Engineer: The target is the Death-on-curing protein from Micrococcales: MDRVELEDALEALRARGLQVRDVGLLDSALARPVASAFGLPAYGSLALAAAAQTESIVRNHPLFDGNKRTGLYLLAVFLRLNGLRLVAGNDELYEHIVAVARGDVNLDQSASFIADRVEPWR

The starting minibinder is: MKITKEELEKMWEFAEFWDKVHDKLDELRKKGGGEVSKEERKKVRKESGYEKYKEIMKEIGIEIE

Folding the sequences together gives this model.
Amino acid sequence: MDRVELEDALEALRARGLQVRDVGLLDSALARPVASAFGLPAYGSLALAAAAQTESIVRNHPLFDGNKRTGLYLLAVFLRLNGLRLVAGNDELYEHIVAVARGDVNLDQSASFIADRVEPWR
Amino acid sequence: MKITKEELEKMWEFAEFWDKVHDKLDELRKKGGGEVSKEERKKVRKESGYEKYKEIMKEIGIEIE
Repeated sequence: MDRVELEDALEALRARGLQVRDVGLLDSALARPVASAFGLPAYGSLALAAAAQTESIVRNHPLFDGNKRTGLYLLAVFLRLNGLRLVAGNDELYEHIVAVARGDVNLDQSASFIADRVEPWR
Repeated sequence: MKITKEELEKMWEFAEFWDKVHDKLDELRKKGGGEVSKEERKKVRKESGYEKYKEIMKEIGIEIE
């Protein structure tokens, strides 16, 4: 499982004028996909790992502004690094991201949303 | 790195477009006190430059409503 590296994320955000409020929160979000517990992956699927990263960004707000679009961007990049792409309606994707940010969907529900909508990249 | 710089730029450009569109839609929801119609959402997307982002949306798998 390939993760987005902190240095690459920081470069992309700074190039676009987005200010990181808490680098530790960003690093933590990007580390979730490869986290382990008791010698096993903490997130047993790409969808669950992707959901965990997204949740941390949109709920914990590592940036002063732009956390939803950054969450979407980094979700798309994470999936692409792992040979997948997200296929979703534009409005349904927004409603999902907002629901995650508000706590209206839990991690398993967010992972199910992603799992139902991924396909191989080309 | 498996992703090209061009692909990363396209993904980011879409994320910015997506966020701008939905910020405008949120303003309309607050102002109107309810749901924004499908026709109004289409108008906001068009005014926000949707035609420029059509090909990027196809590449990343985002469907138009």

Analyst: All structures and mutation effects here are inferred by computation, not measured.

Engineer: Does F14M, in the binder's first helix, favour or disfavour binding?

Analyst: It is predicted to favour binding, and the variant becomes the current lead. Both side chains rest on target L72, but flexible methionine may let the helix settle closer. Binder A15 now reaches L72 too, and binder M1 meets target L81, although binder K58 loses a backbone hydrogen bond to target R85.

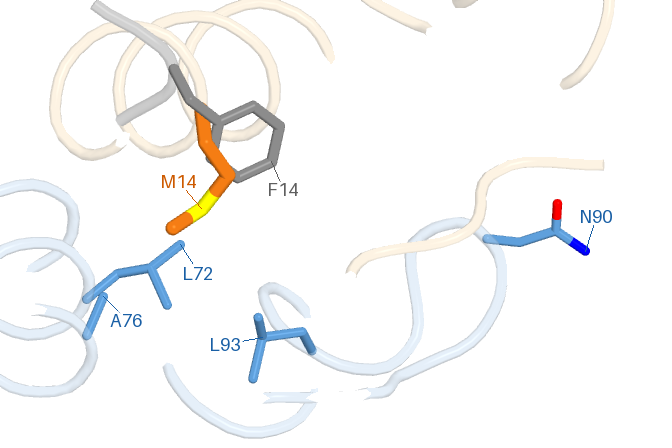
F14M near target L72, A76, N90 and L93, with the old side chain gray, the new one orange and target residues blue. Here and below, any dashes link polar atoms that lie close in one sampled model; the text counts only contacts that most of the models share.

Engineer: Could A15K, next door, weaken the interaction?

Analyst: Yes, it likely weakens it greatly, so alanine stays. Its methyl group nestles against target R69, L72 and Y73, whereas the lysine variant has no reliable placement. A long side chain probably lacks room there, and brings a positive charge beside R69.

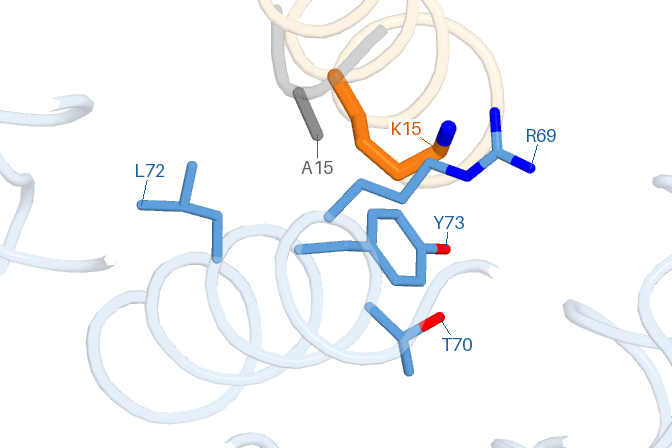
A15K with target R69, T70, L72 and Y73.

Engineer: Does I3V, in the binder's opening loop, retain less affinity than the current lead?

Analyst: No, predicted affinity is about the same, and the lead is unchanged. Valine touches target R80 and L81 just as isoleucine does, though binder M1 leaves L81. A slightly smaller hydrophobic group seems sufficient.

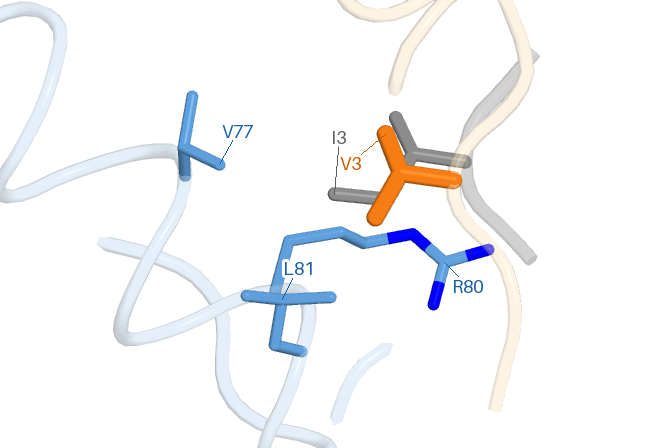
I3V with target V77, R80 and L81.

Engineer: Comment on I60Q, in the binder's third helix.

Analyst: It disfavours binding in the prediction and is dropped. Isoleucine only grazes target W121, while the glutamine residue makes a backbone hydrogen bond to target R85. However, binder E63 loses its backbone pairing with target A88, and binder I64 leaves target N90. The polar replacement may unsettle the tail that follows.

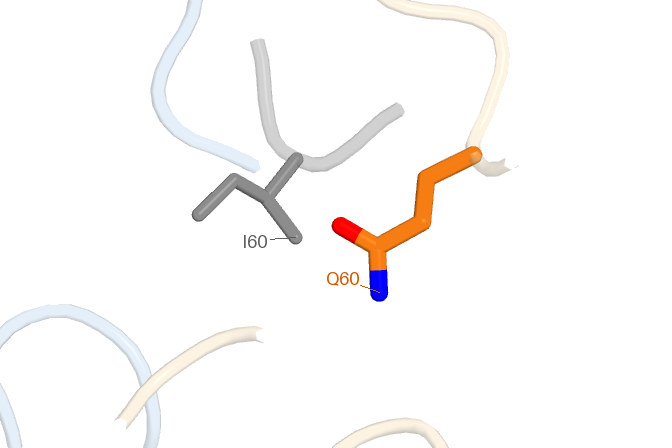
I60Q, with the old binder overlaid on the new pose and no target residue near enough to draw.

Engineer: Could I3N weaken the interaction?

Analyst: Yes, a severe weakening is predicted, and isoleucine is kept. Its contacts with target R80 and L81 give way to an uncertain binding arrangement. Since similarly sized valine is tolerated, asparagine's polarity is the likely problem beside leucine and the hydrocarbon stem of arginine.

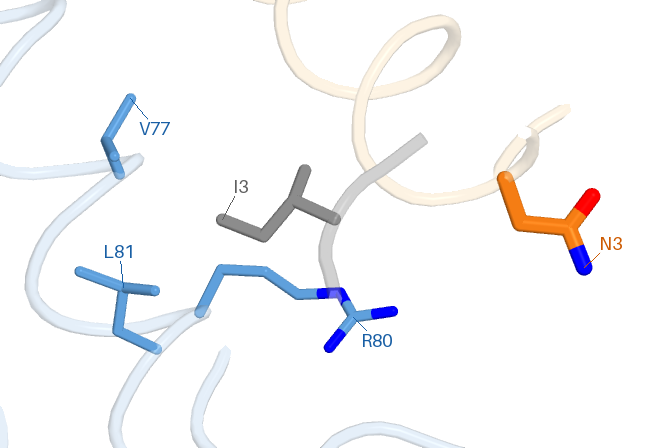
I3N overlaid on the earlier design's pose, with target V77, R80 and L81.

Engineer: Does I64M, in the binder's tail, retain less affinity?

Analyst: No, it is expected to hold much more, making it the current lead. Both residues lie against target N90. Binder I62 now joins them, and binder E59 gains a backbone hydrogen bond to target R85. An unbranched side chain may seat the tail better, though these contacts hardly explain so large a gain.

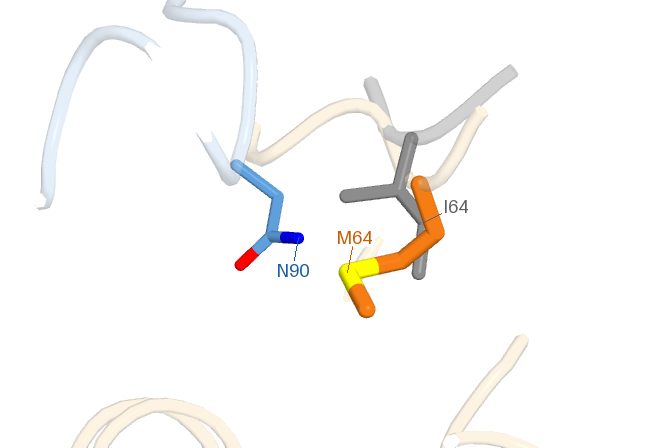
I64M with target N90.

Engineer: Does E63K, also in the tail, favour or disfavour binding?

Analyst: It is predicted to disfavour binding and is set aside. The residue's backbone pairing moves from target A88 and N90 to L86 and A88, with a new touch on V87. Binder W18 loses contact with target K68 and L93, while binder D19 picks up target Y94. That rearrangement may matter more than the charge reversal itself.

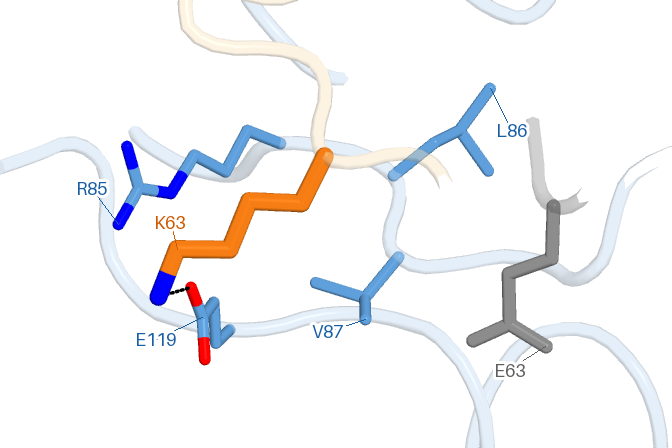
E63K, with the old binder overlaid on the new pose, near target R85, L86, V87 and E119.

Engineer: Could H22N, in the first helix, weaken the interaction?

Analyst: Unlikely; it should strengthen it, and this becomes the current lead. Asparagine keeps histidine's hydrogen bond to target N90 and its contact with Y94, but no longer presses against N90. Binder W18 also loses a hydrogen bond to that residue's backbone. With no contact added, the cause is unclear; a compact amide may simply fit better.

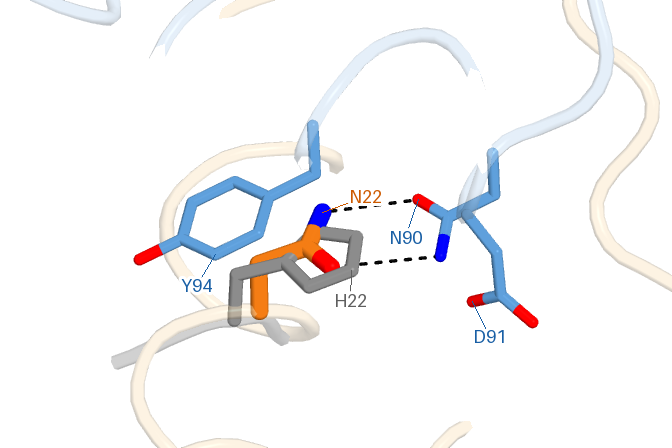
H22N with target N90, D91 and Y94.

Engineer: Does D19Y, a turn earlier, retain less affinity?

Analyst: No, predicted affinity stays similar, so the lead stands. Aspartate forms a salt bridge with target R69, whereas tyrosine lies against K68 and R69. Binder E16 takes over the bridge, which may compensate.

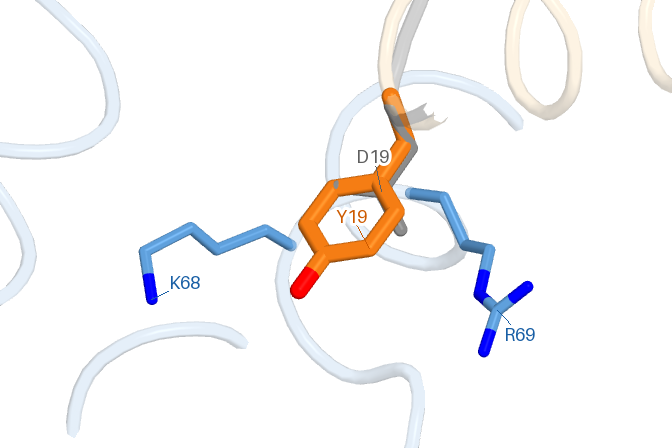
D19Y with target K68 and R69.

Engineer: How does K24R, in the same helix, affect binding?

Analyst: It is predicted neither to help nor to hurt, and is not kept. Neither residue makes a lasting contact with the target, and the charge is unchanged.

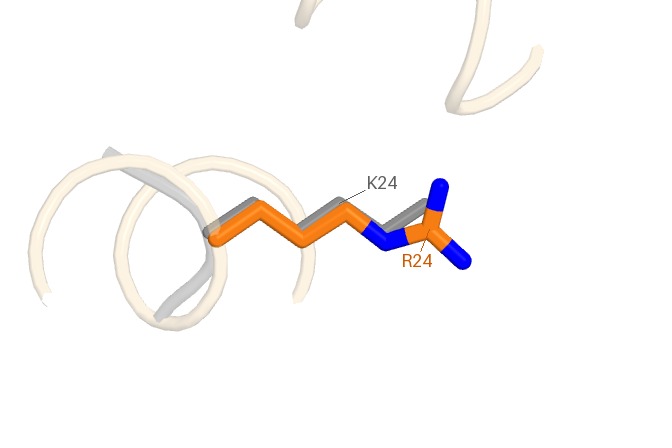
K24R, with no target residue near enough to draw.

Engineer: Could A15I and D19E in the first helix, with E59D in the third, weaken the interaction?

Analyst: Yes, they likely weaken it greatly, and none is kept. Each retains its partners: target R69, L72 and Y73 for position 15, the R69 salt bridge for 19, and the backbone bond to R85 for 59. Yet binder M14 loses target L72, and binder W18 loses target K68. Isoleucine may wedge the helix outward, consistent with A15K, but its effect is not isolated.

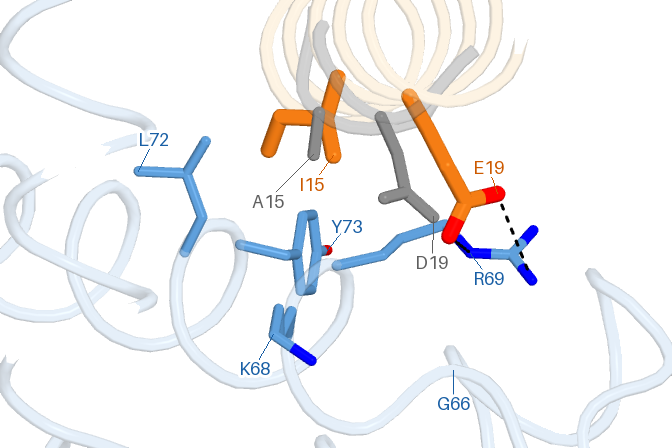
A15I and D19E with target G66, K68, R69, L72 and Y73.

Engineer: Does the variant with D19F, E63M and the second-helix mutation R41Y retain less affinity?

Analyst: Yes, far less in the prediction, so the lead stands. Phenylalanine trades the salt bridge with target R69 for contacts with K68, R69, Y94 and I97. Tyrosine gives up a bridge to target D91, and methionine exchanges backbone pairing with target A88 and N90 for contact with R85 and V87. Binder W18 also loses target K68, L72 and L93. The new packing apparently cannot offset these losses, though no single mutation can be blamed.

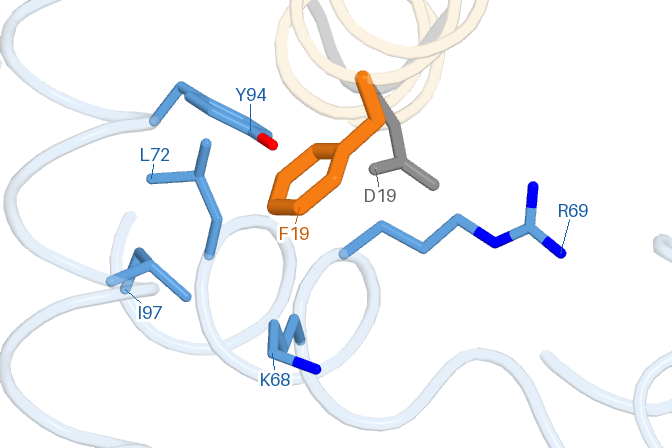
D19F with target K68, R69, L72, Y94 and I97.

Engineer: Comment on whether N22Y favours or disfavours binding.

Analyst: It strongly disfavours predicted binding, and asparagine stays. Tyrosine keeps target Y94 and reaches V98 but forfeits the hydrogen bond to N90. Despite some new contacts elsewhere, binder E9, M11 and W18 lose target R16, W121 and K68, respectively. The large ring may displace the helix.

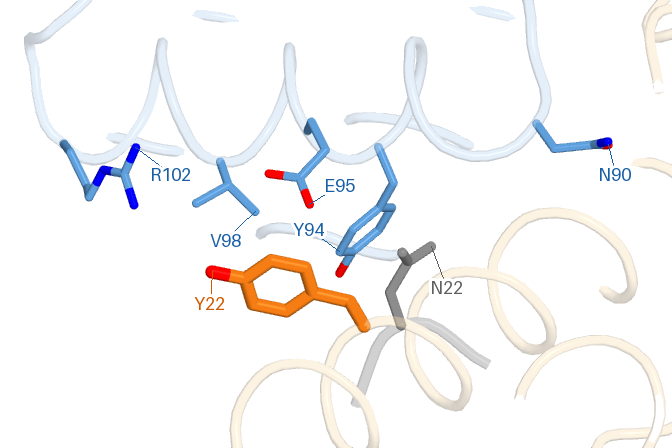
N22Y with target N90, Y94, E95, V98 and R102.

Engineer: Could R45Y in the second helix, E55D in the third and E63K together weaken the interaction?

Analyst: Unlikely; they should strengthen it, and all three enter the current lead. Binder positions 45 and 55 begin without stable target contacts, and only the tyrosine comes to brush target N90. Lysine now preserves the backbone pairing with target A88 and N90 and also rests on A88, while binder R29 gains a salt bridge to target D91. E63K alone fares worse in an earlier lead, so context seems to matter, and the credit cannot be divided.

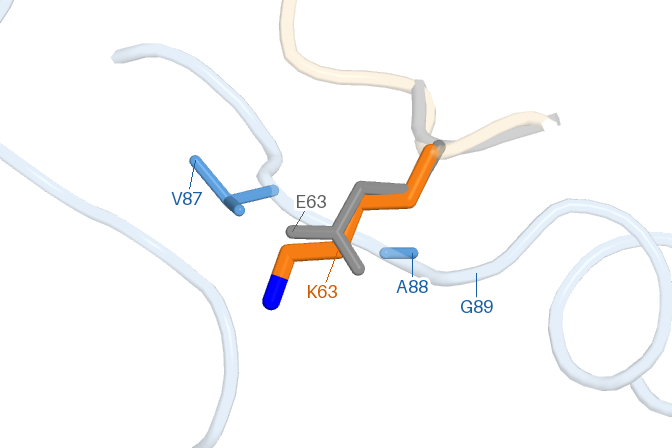
E63K with target V87, A88 and G89.

Engineer: Does I62T, in the tail, retain less affinity?

Analyst: Yes, it is predicted to retain far less and is dropped. Isoleucine lightly touches target L86, A88, N90 and L93. Threonine instead pairs its backbone with L86, and binder K63 stops packing against A88. New hydrogen bonds from binder D26 and Y45 do not rescue it, so isoleucine may provide hydrophobic support that its light contacts understate.

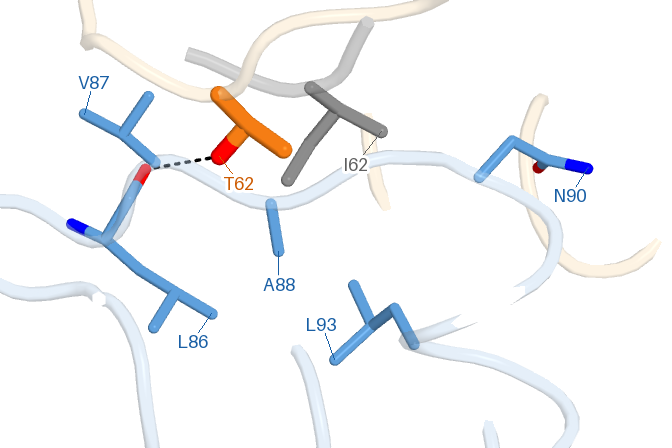
I62T with target L86, V87, A88, N90 and L93.

Engineer: What do W12I and N22F in the first helix, with M64I in the tail, do to binding?

Analyst: They are predicted to disfavour it heavily, leaving no dependable placement, and none is kept. In the lead, W12 spans target R16, L18, R69 and Y73, N22 hydrogen-bonds to target N90, and M64 lies against N90. The variant shrinks a broad anchor, removes a polar group and reverses a favourable mutation; any of these could contribute.

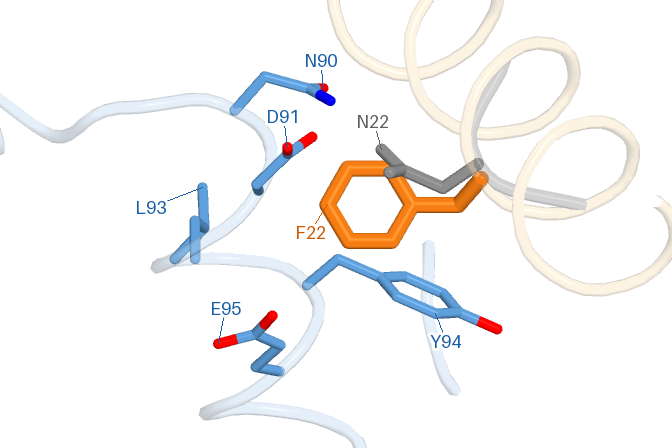
N22F overlaid on the earlier design's pose, with target N90, D91, L93, Y94 and E95.

Engineer: Which design is best overall?

Analyst: The one carrying F14M, H22N, R45Y, E55D, E63K and I64M, with a confidently modelled interface and far better predicted binding than the start: MKITKEELEKMWEMAEFWDKVNDKLDELRKKGGGEVSKEERKKVYKESGYEKYKDIMKEIGIKME

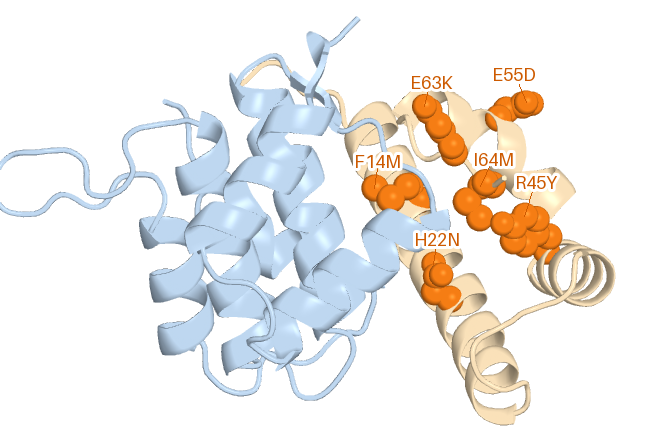
The final complex, with the target pale blue, the binder pale orange and side chains that differ from the start as orange spheres.

Engineer: What does this target want from a binder?

Analyst: The predictions favour a helix presenting hydrophobic side chains to the target surface around L72, Y73, V77 and Y94. Binder M11, W12 and W18 make broad contacts, though none is tested alone. Methionine suits binder position 14, alanine 15, isoleucine or valine 3, and asparagine 22, where it hydrogen-bonds to target N90.

Around that core, binder E7, E9 and D19 pair with target R80, R16 and R69, although 19 also tolerates tyrosine. Binder R29 and R41 meet target D91. The tail does best with its backbone paired to target A88 and N90, isoleucine at 60 and 62, and methionine at 64.

The predictions argue against bulk at binder position 15, large aromatic rings at 22, polar replacements at 3, 60 and 62, and changes that shift the tail's pairing or pull W18 from its hydrophobic partners.